Q: The target is an ACT domain-containing protein from Verrucomicrobiota: MKLISIVTESRDGVTAEIAALLGENDINIESLDAEEANGTDVVTLSVDHYNRALQVLRDGGWNAVSEDAMLVRVRDEPGALARVAKRFLDAGVTVHSIRIVQRGGNWGVIAVSADPIEDARALVKDNLLTE

The starting minibinder is: MSEFEKAIAKMQEILERVAETNEPDEEEFEEIFKYADENPDIDEEGADLFKSLIPILRALYEWMFN

A model of the two together, with the target as the first chain:
Amino acid sequence: MKLISIVTESRDGVTAEIAALLGENDINIESLDAEEANGTDVVTLSVDHYNRALQVLRDGGWNAVSEDAMLVRVRDEPGALARVAKRFLDAGVTVHSIRIVQRGGNWGVIAVSADPIEDARALVKDNLLTE
Amino acid sequence: MSEFEKAIAKMQEILERVAETNEPDEEEFEEIFKYADENPDIDEEGADLFKSLIPILRALYEWMFN
Repeated sequence: MKLISIVTESRDGVTAEIAALLGENDINIESLDAEEANGTDVVTLSVDHYNRALQVLRDGGWNAVSEDAMLVRVRDEPGALARVAKRFLDAGVTVHSIRIVQRGGNWGVIAVSADPIEDARALVKDNLLTE
Repeated sequence: MSEFEKAIAKMQEILERVAETNEPDEEEFEEIFKYADENPDIDEEGADLFKSLIPILRALYEWMFN
């Protein structure tokens, strides 16, 4: 069972909107958990059509993060993200998406979806926040 | 050199410049994004590189100008 995480600004009706969007596209929600912290909602769910759900959510304007995306910590300076990206390209790693998840305190966190994922993880090993 | 090949070369130039801490012209990013929006179904040699560069440049733009 693979999980999708949606990170969004906290507001009323977030989970209802997500459920309605998925239901309108004939995607069943198998589980749903929602947590709020510091004005941010994180909705974690599993569905019967994983890849299609990711696309539907993203087309609907939601910041949907796949379970196999990796969280990478980078310095908050010009070129830090660019140097990570160059390492992926030079090694033949395909980047599908990059999202800036957090910034502050001279650091930032990005969520990267890349393939082959094992090669990508090795390239940024010292800066990974998750396994 | 085709228009597509010029676009790829420009994207790589921007990436190299940002990697060395030179700031790119915001207009250059906007021109690349416009080209990408106008050409969503590119099926040419180098399309995989192009498709990989787009999310990289969009993230860099957000980081540097937002």

A: All structures and effects described here are computed, not measured in experiments.

Q: Characterise the predicted effect of the binder change L53V on binding to the target.

A: Binding is predicted to suffer. Leucine and valine in the binder's third helix both meet the target's L89, but the binder's P55 loses contact with the target's V95 and H96. The shorter side chain may seat the helix differently. The starting design remains the parent, the best design so far, on which each mutant is built.

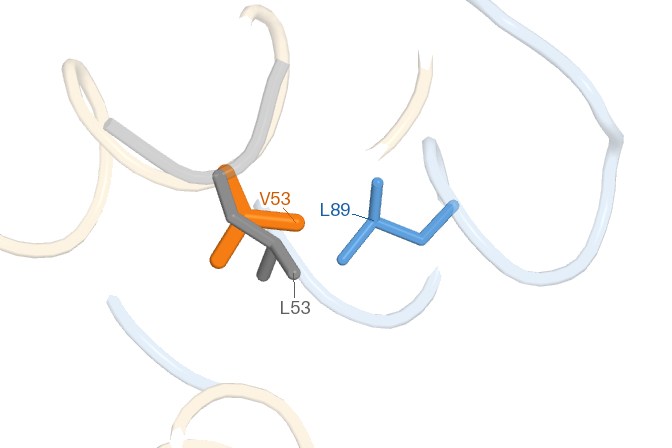
L53V beside the target's L89, with the old side chain gray, the new one orange and target residues blue. Only one of the repeated predictions is pictured each time, with dashes for its possible hydrogen bonds; the text goes by what most predictions agree on, which may be fewer bonds.

Q: Up, down or flat: how does E16V affect predicted binding?

A: Flat. The binder's E16, in the first helix, lies against the target's K86 and forms a salt bridge with it. Valine keeps the contact without the charge, so the bridge appears to add little. The parent keeps E16.

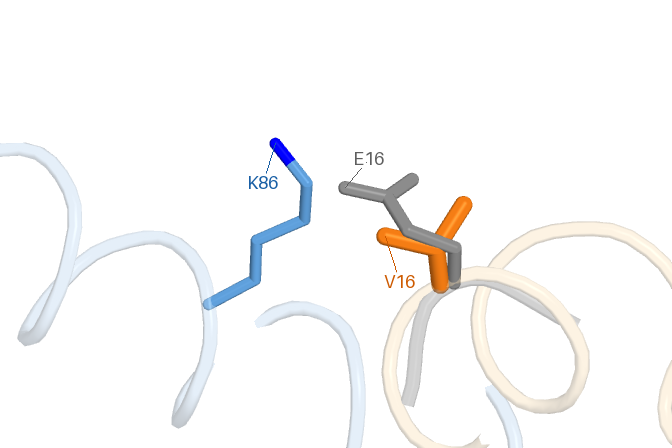
E16V with the target's K86.

Q: Is V18H likely to strengthen binding?

A: No, it is predicted to weaken it. Valine in the first helix rests on the target's A82, whereas histidine only grazes P78, G79 and A82. The binder's N22 gains contact with the target's P78, but its W63 loses a hydrogen bond to the target's D76. A compact nonpolar group probably suits the small A82 better than a polar ring, and V18 stays.

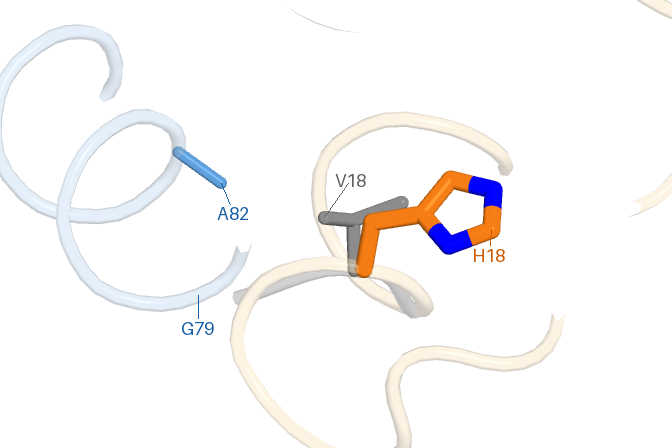
V18H with the target's G79 and A82.

Q: Does modelled binding survive T21L intact?

A: Yes, and it is predicted to improve. Threonine, late in the first helix, makes no lasting contact with the target, while leucine just reaches the target's E77, G79 and R83. Such light contacts explain the gain only partly; leucine's greater preference for helices may also help. This mutant becomes the parent.

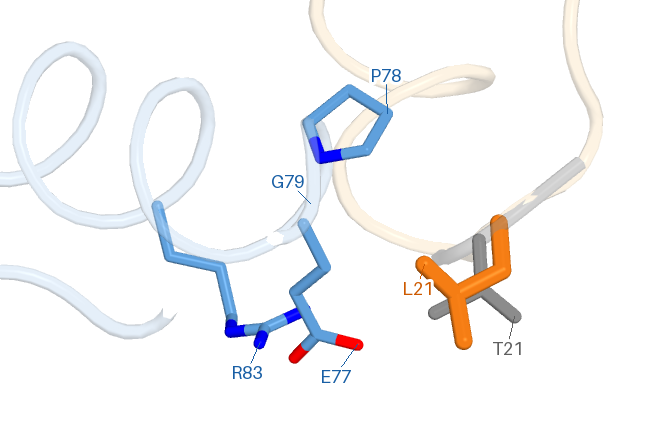
T21L with the target's E77, P78, G79 and R83.

Q: Good or bad for binding: F4K?

A: Bad, by the prediction. Neither side chain at this early position in the first helix holds onto the target, and the only difference is an added contact between the binder's S52 and the target's V95. That does not explain the loss, though phenylalanine may support the binder's own fold. F4 stays.

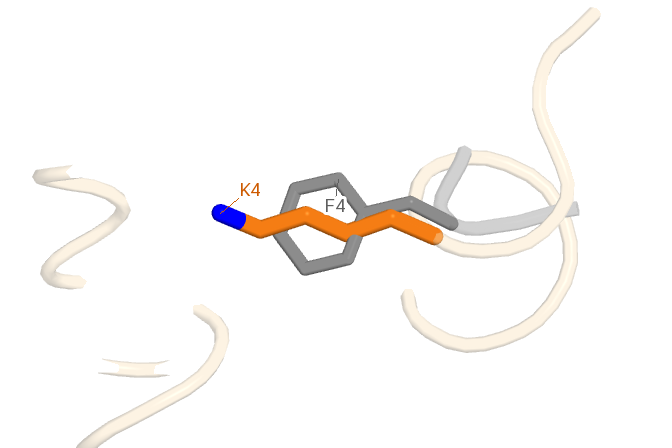
F4K, with the old binder laid onto the new pose and no target residue near enough to draw.

Q: Could K6R cost the binder some of its grip on the target?

A: No, the predicted grip stays about as before. One positive side chain replaces another in the first helix, and neither engages the target. The binder's P55 picks up the target's S97, without evident benefit. The parent is unchanged.

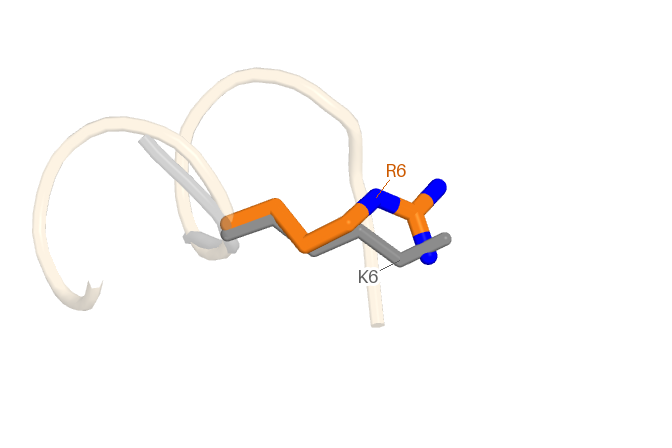
K6R, with no target residue close enough to show.

Q: What is the expected effect of E16Q?

A: Predicted binding is essentially unaltered. Glutamine still lies along the target's K86, with a hydrogen bond replacing the salt bridge. As with valine, the negative charge seems dispensable, but removing it gains nothing and E16 stays.

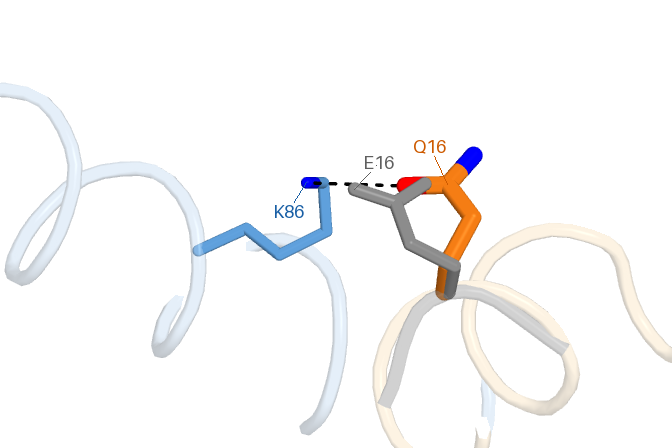
E16Q with the target's K86.

Q: Up, down or flat for L21N/S52V/I56M/E62Y?

A: Down, in the model. N21 brushes the same target residues as leucine did. In the third helix, M56 keeps the target's A85, L89 and V95, and Y62 keeps its I100. Valine at 52 touches the target's T94 but lacks the hydroxyl with which serine bonds to the backbone of the target's V95. That lost bond is a plausible cause, but the four changes cannot be separated. None is kept.

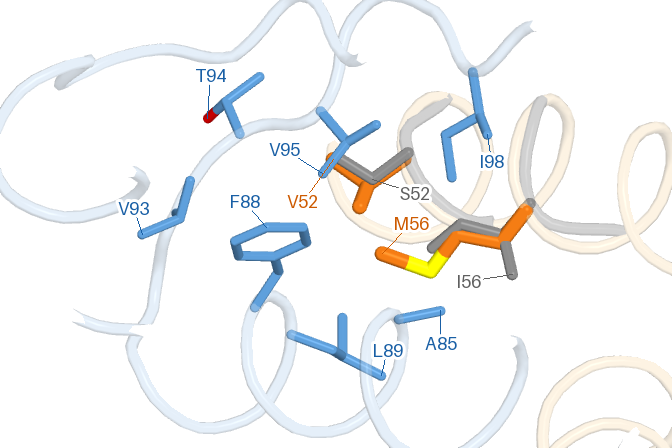
I56M and S52V with target residues including A85, L89, T94 and V95.

Q: Is L60F likely to strengthen binding?

A: No, it is predicted to weaken it greatly. The binder's L60, in the third helix, sits against L81 and A82 of the target's helix. With phenylalanine, the model cannot place the binder reliably, so no new contacts can be described. The rigid ring is probably too big for this spot, and L60 stays.

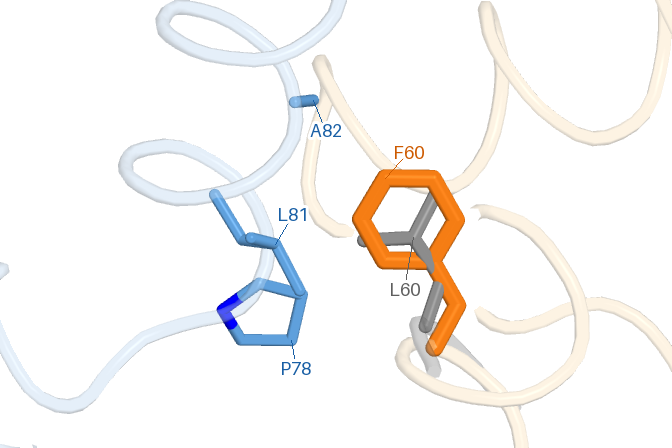
L60F with the target's P78, L81 and A82.

Q: Does binding survive L60I intact?

A: Yes, it is predicted to be about the same. Isoleucine keeps the target's L81 and A82, and the binder's P55 adds a contact with the target's S97. Set beside phenylalanine, this suggests that the site accepts different branching at leucine's size, but not a larger ring. The parent keeps leucine.

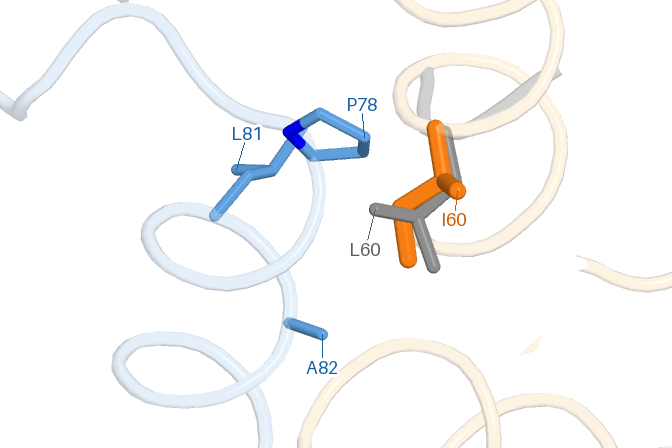
L60I with the target's P78, L81 and A82.

Q: Good or bad for binding: E23D?

A: It is predicted to be bad. From the loop after the first helix, glutamate just reaches the target's P78, and the shorter aspartate no longer does. The binder's P55 again gains the target's S97. Losing so faint a contact is a thin explanation, and the loop's shape may also matter. E23 stays.

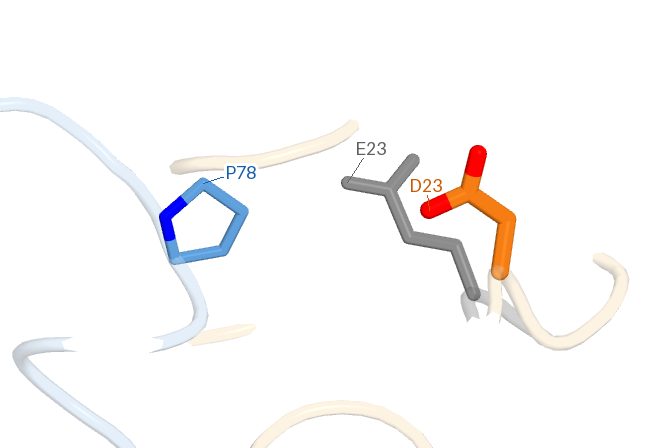
E23D with the target's P78.

Q: Could A59F cost the binder some of its grip?

A: Yes, the predicted grip loosens a great deal. Alanine in the third helix rests on the target's I98, and phenylalanine spreads over L81, I98, R99, I100 and I110. But the binder's P55 loses the target's V95, and its W63 loses both the target's V74 and a backbone hydrogen bond with R103. The ring seems to act as a wedge, gaining contacts at its neighbours' expense. A59 stays.

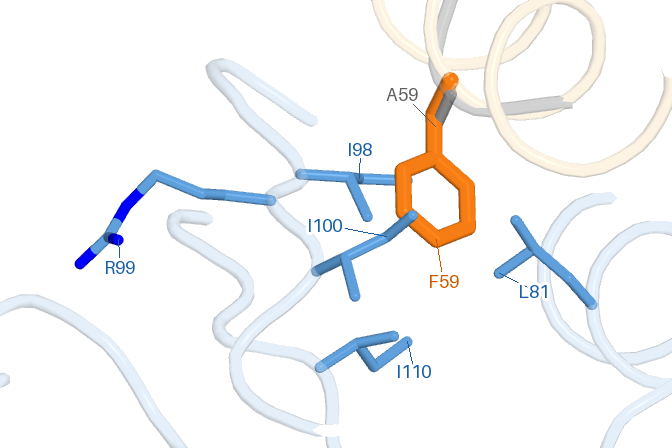
A59F with the target's L81, I98, R99, I100 and I110.

Q: Characterise the effect of E16F/L21V/L53F/I56F.

A: Binding is predicted to suffer severely, and no trustworthy arrangement of the complex emerges. In the parent, E16 meets the target's K86, L21 skims its E77, G79 and R83, and L53 and I56 share its L89, with I56 also on A85 and V95. Two rings on successive helical turns could crowd that patch, though no single change can be blamed. The parent stands.

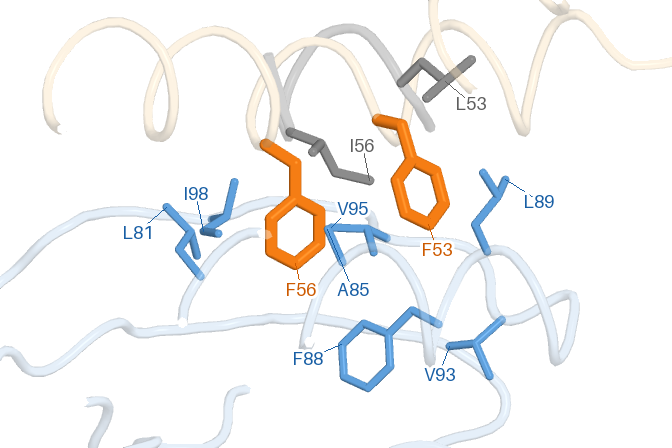
I56F and L53F with target residues including A85, L89 and V95.

Q: Up, down or flat for E16R/L49M/S52T/A59D?

A: Far down in the prediction, with the binder's position left uncertain. Judging from the parent, R16 would put a positive charge by the target's K86, and D59 a negative one against its nonpolar I98. The other two changes alter L49, which touches the target's L89, and S52, which bonds to its V95 backbone. Burying aspartate is a likely cost, but it is not tested alone. All four are dropped.

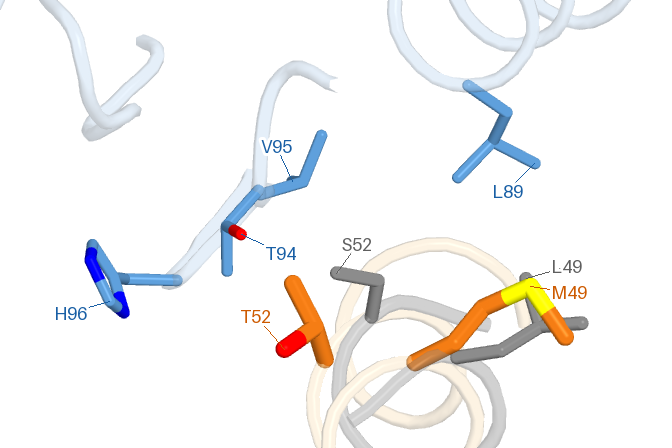
S52T and L49M, laid onto the earlier design's pose, with the target's L89, T94, V95 and H96.

Q: Is E16Q/L21Y/K51L/S52Y likely to strengthen binding?

A: No, it is predicted to weaken it sharply. Q16 bonds to the target's K86 as it does alone, Y21 touches and hydrogen-bonds to the target's R83, and L51 loses lysine's faint contact with the target's V95. Y52 trades serine's bond for bonds to the target's A85 and L89 backbone, and lies against L89, T94 and V95.

The binder's L60 and W63 gain the target's P78 and I110 respectively, but its L53 loses L89 and its P55 loses V95 and H96. Tyrosine at 52 may displace the third helix, although this mutant cannot isolate it. The parent is retained.

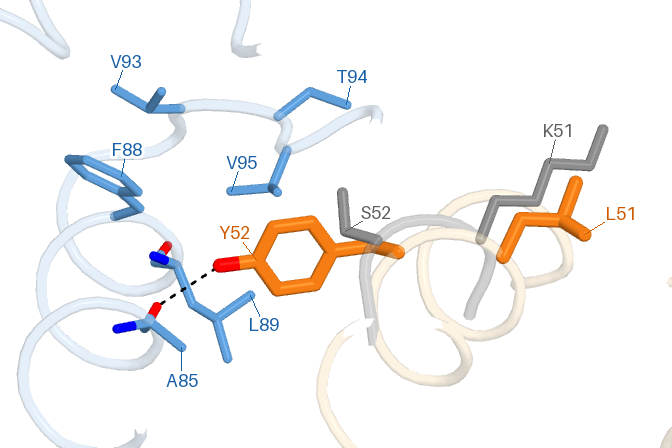
S52Y and K51L with target residues including A85, L89, T94 and V95.

Q: Does binding survive P55A intact?

A: Yes, roughly intact in the model. Proline in the third helix presses against the target's V95 and H96, while alanine only skims the strand from V95 to I98. The binder's S52 gains contact with the target's V95. The proline ring seems unnecessary, or alanine's better fit in a helix offsets its loss. This mutant does not replace the parent.

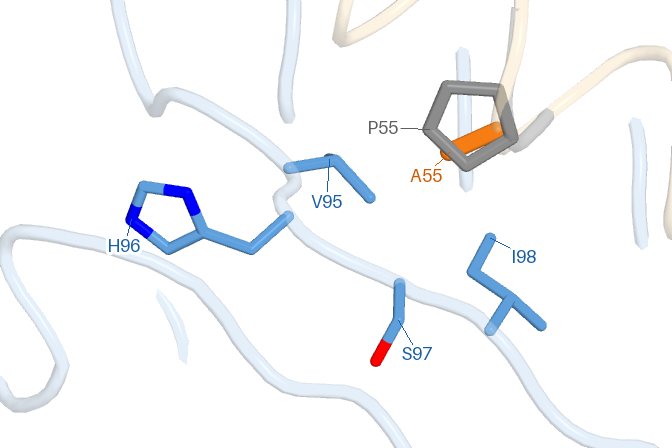
P55A with the target's V95, H96, S97 and I98.

Q: Good or bad for binding: L15Q?

A: Very bad, as predicted here. Leucine in the first helix covers the target's A82 and K86. Glutamine keeps K86 and hydrogen-bonds to the A82 backbone, while the binder's P55 gains the target's S97. The new bond probably cannot repay the cost of putting a polar amide where a hydrophobic group fits. L15 stays.

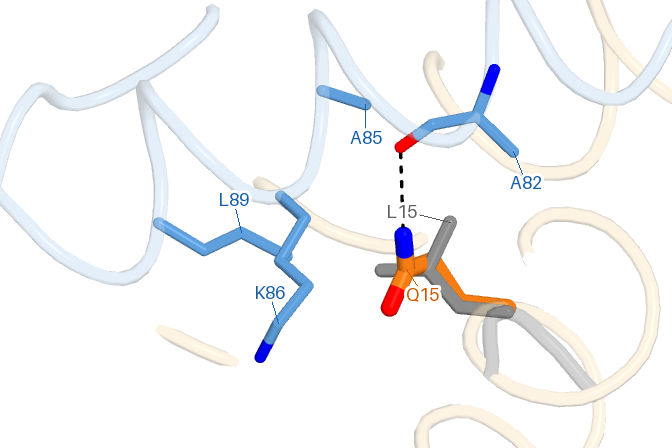
L15Q with the target's A82, A85, K86 and L89.

Q: Could E26R/E31Q/P55A/M64E cost the binder some of its grip?

A: No, the predicted grip tightens. Positions 26 and 31, in the second helix, stay clear of the target, and A55 lightly meets the target's V95, H96 and S97. Near the end of the third helix, E64 keeps methionine's contact with the target's P78 and adds a hydrogen bond to the G79 backbone.

The binder's W63 gains the target's R75, trades its hydrogen bond with D76 for one to the E77 backbone, and loses its packing against E77. The binder's A19 gains contact with the target's R83, and its V18 loses P78. Since P55A alone is neutral, M64E is a plausible contributor, but the second-helix changes also alter the binder's charge and the credit cannot be assigned. All four enter the new parent.

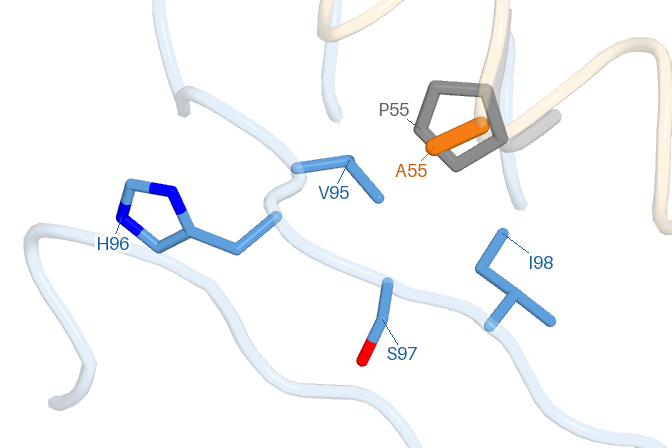
P55A with the target's V95, H96, S97 and I98.

Q: What is the expected effect of N22L/S52W/A59Y/W63F?

A: Predicted binding suffers heavily, and the model finds no dependable placement. In the parent, the loop residue N22 has no regular target partner, S52 bonds to the target's V95 backbone, and A59 sits on its I98. W63 nestles among the target's V74, R75, D76, L81, I100 and R103. Large rings at 52 and 59 may crowd the strand, and phenylalanine at 63 lacks tryptophan's breadth and ring NH. Their shares are unknown, and none is kept.

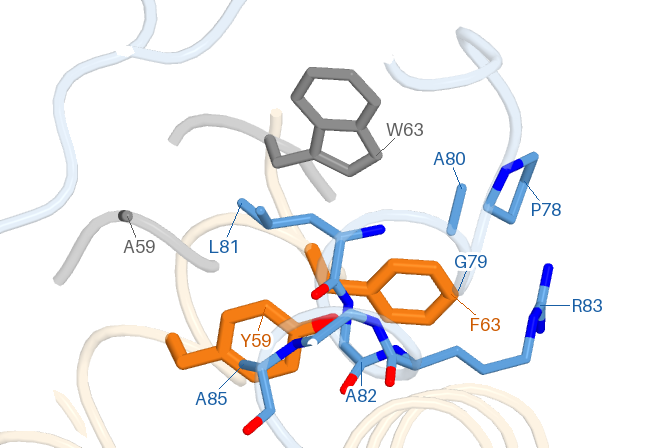
W63F and A59Y, laid onto the earlier design's pose, with target residues P78 through A85.

Q: Which design is best overall?

A: The one carrying T21L/E26R/E31Q/P55A/M64E, which has a confidently modelled interface and is predicted to bind better than the start: MSEFEKAIAKMQEILERVAELNEPDREEFEQIFKYADENPDIDEEGADLFKSLIAILRALYEWEFN

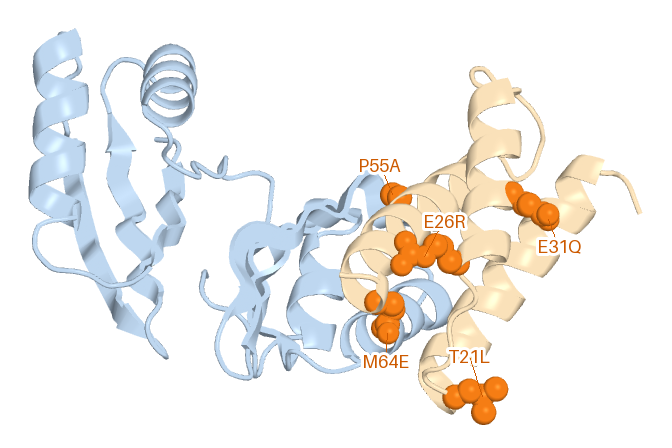
The final complex, with the target pale blue, the binder pale orange and side chains that differ from the start as orange spheres.

Q: What does this target want from a binder?

A: The predictions favor two helices laid against the target's A80 to L89 helix and the neighbouring strand. The binder's first helix does best with nonpolar L15 and V18 on the target's A82, A19 beside A82 and R83, and leucine at 21. In the third helix, they favor aliphatic side chains: L53 at the target's L89, I56 among A85, L89 and V95, and leucine or isoleucine at 60 against L81 and A82. Position 59, facing the target's I98, is best left small.

The best model also has S52 bonding to the target's V95 backbone, E62 against its I100, W63 spanning V74 to R103 at several points, and E64 bonding to its G79 backbone. None of these binder positions is changed alone, so their exact needs are less certain. Position 16 tolerates losing its charge, and 55 takes proline or alanine.

The predictions argue against phenylalanine at 59 or 60, polar replacements at 15 or 18, shortening L53 or E23, and putting lysine in place of F4, even though it lies off the interface. Extra contacts or hydrogen bonds are no guarantee of better predicted binding, especially when they displace neighbours that already fit.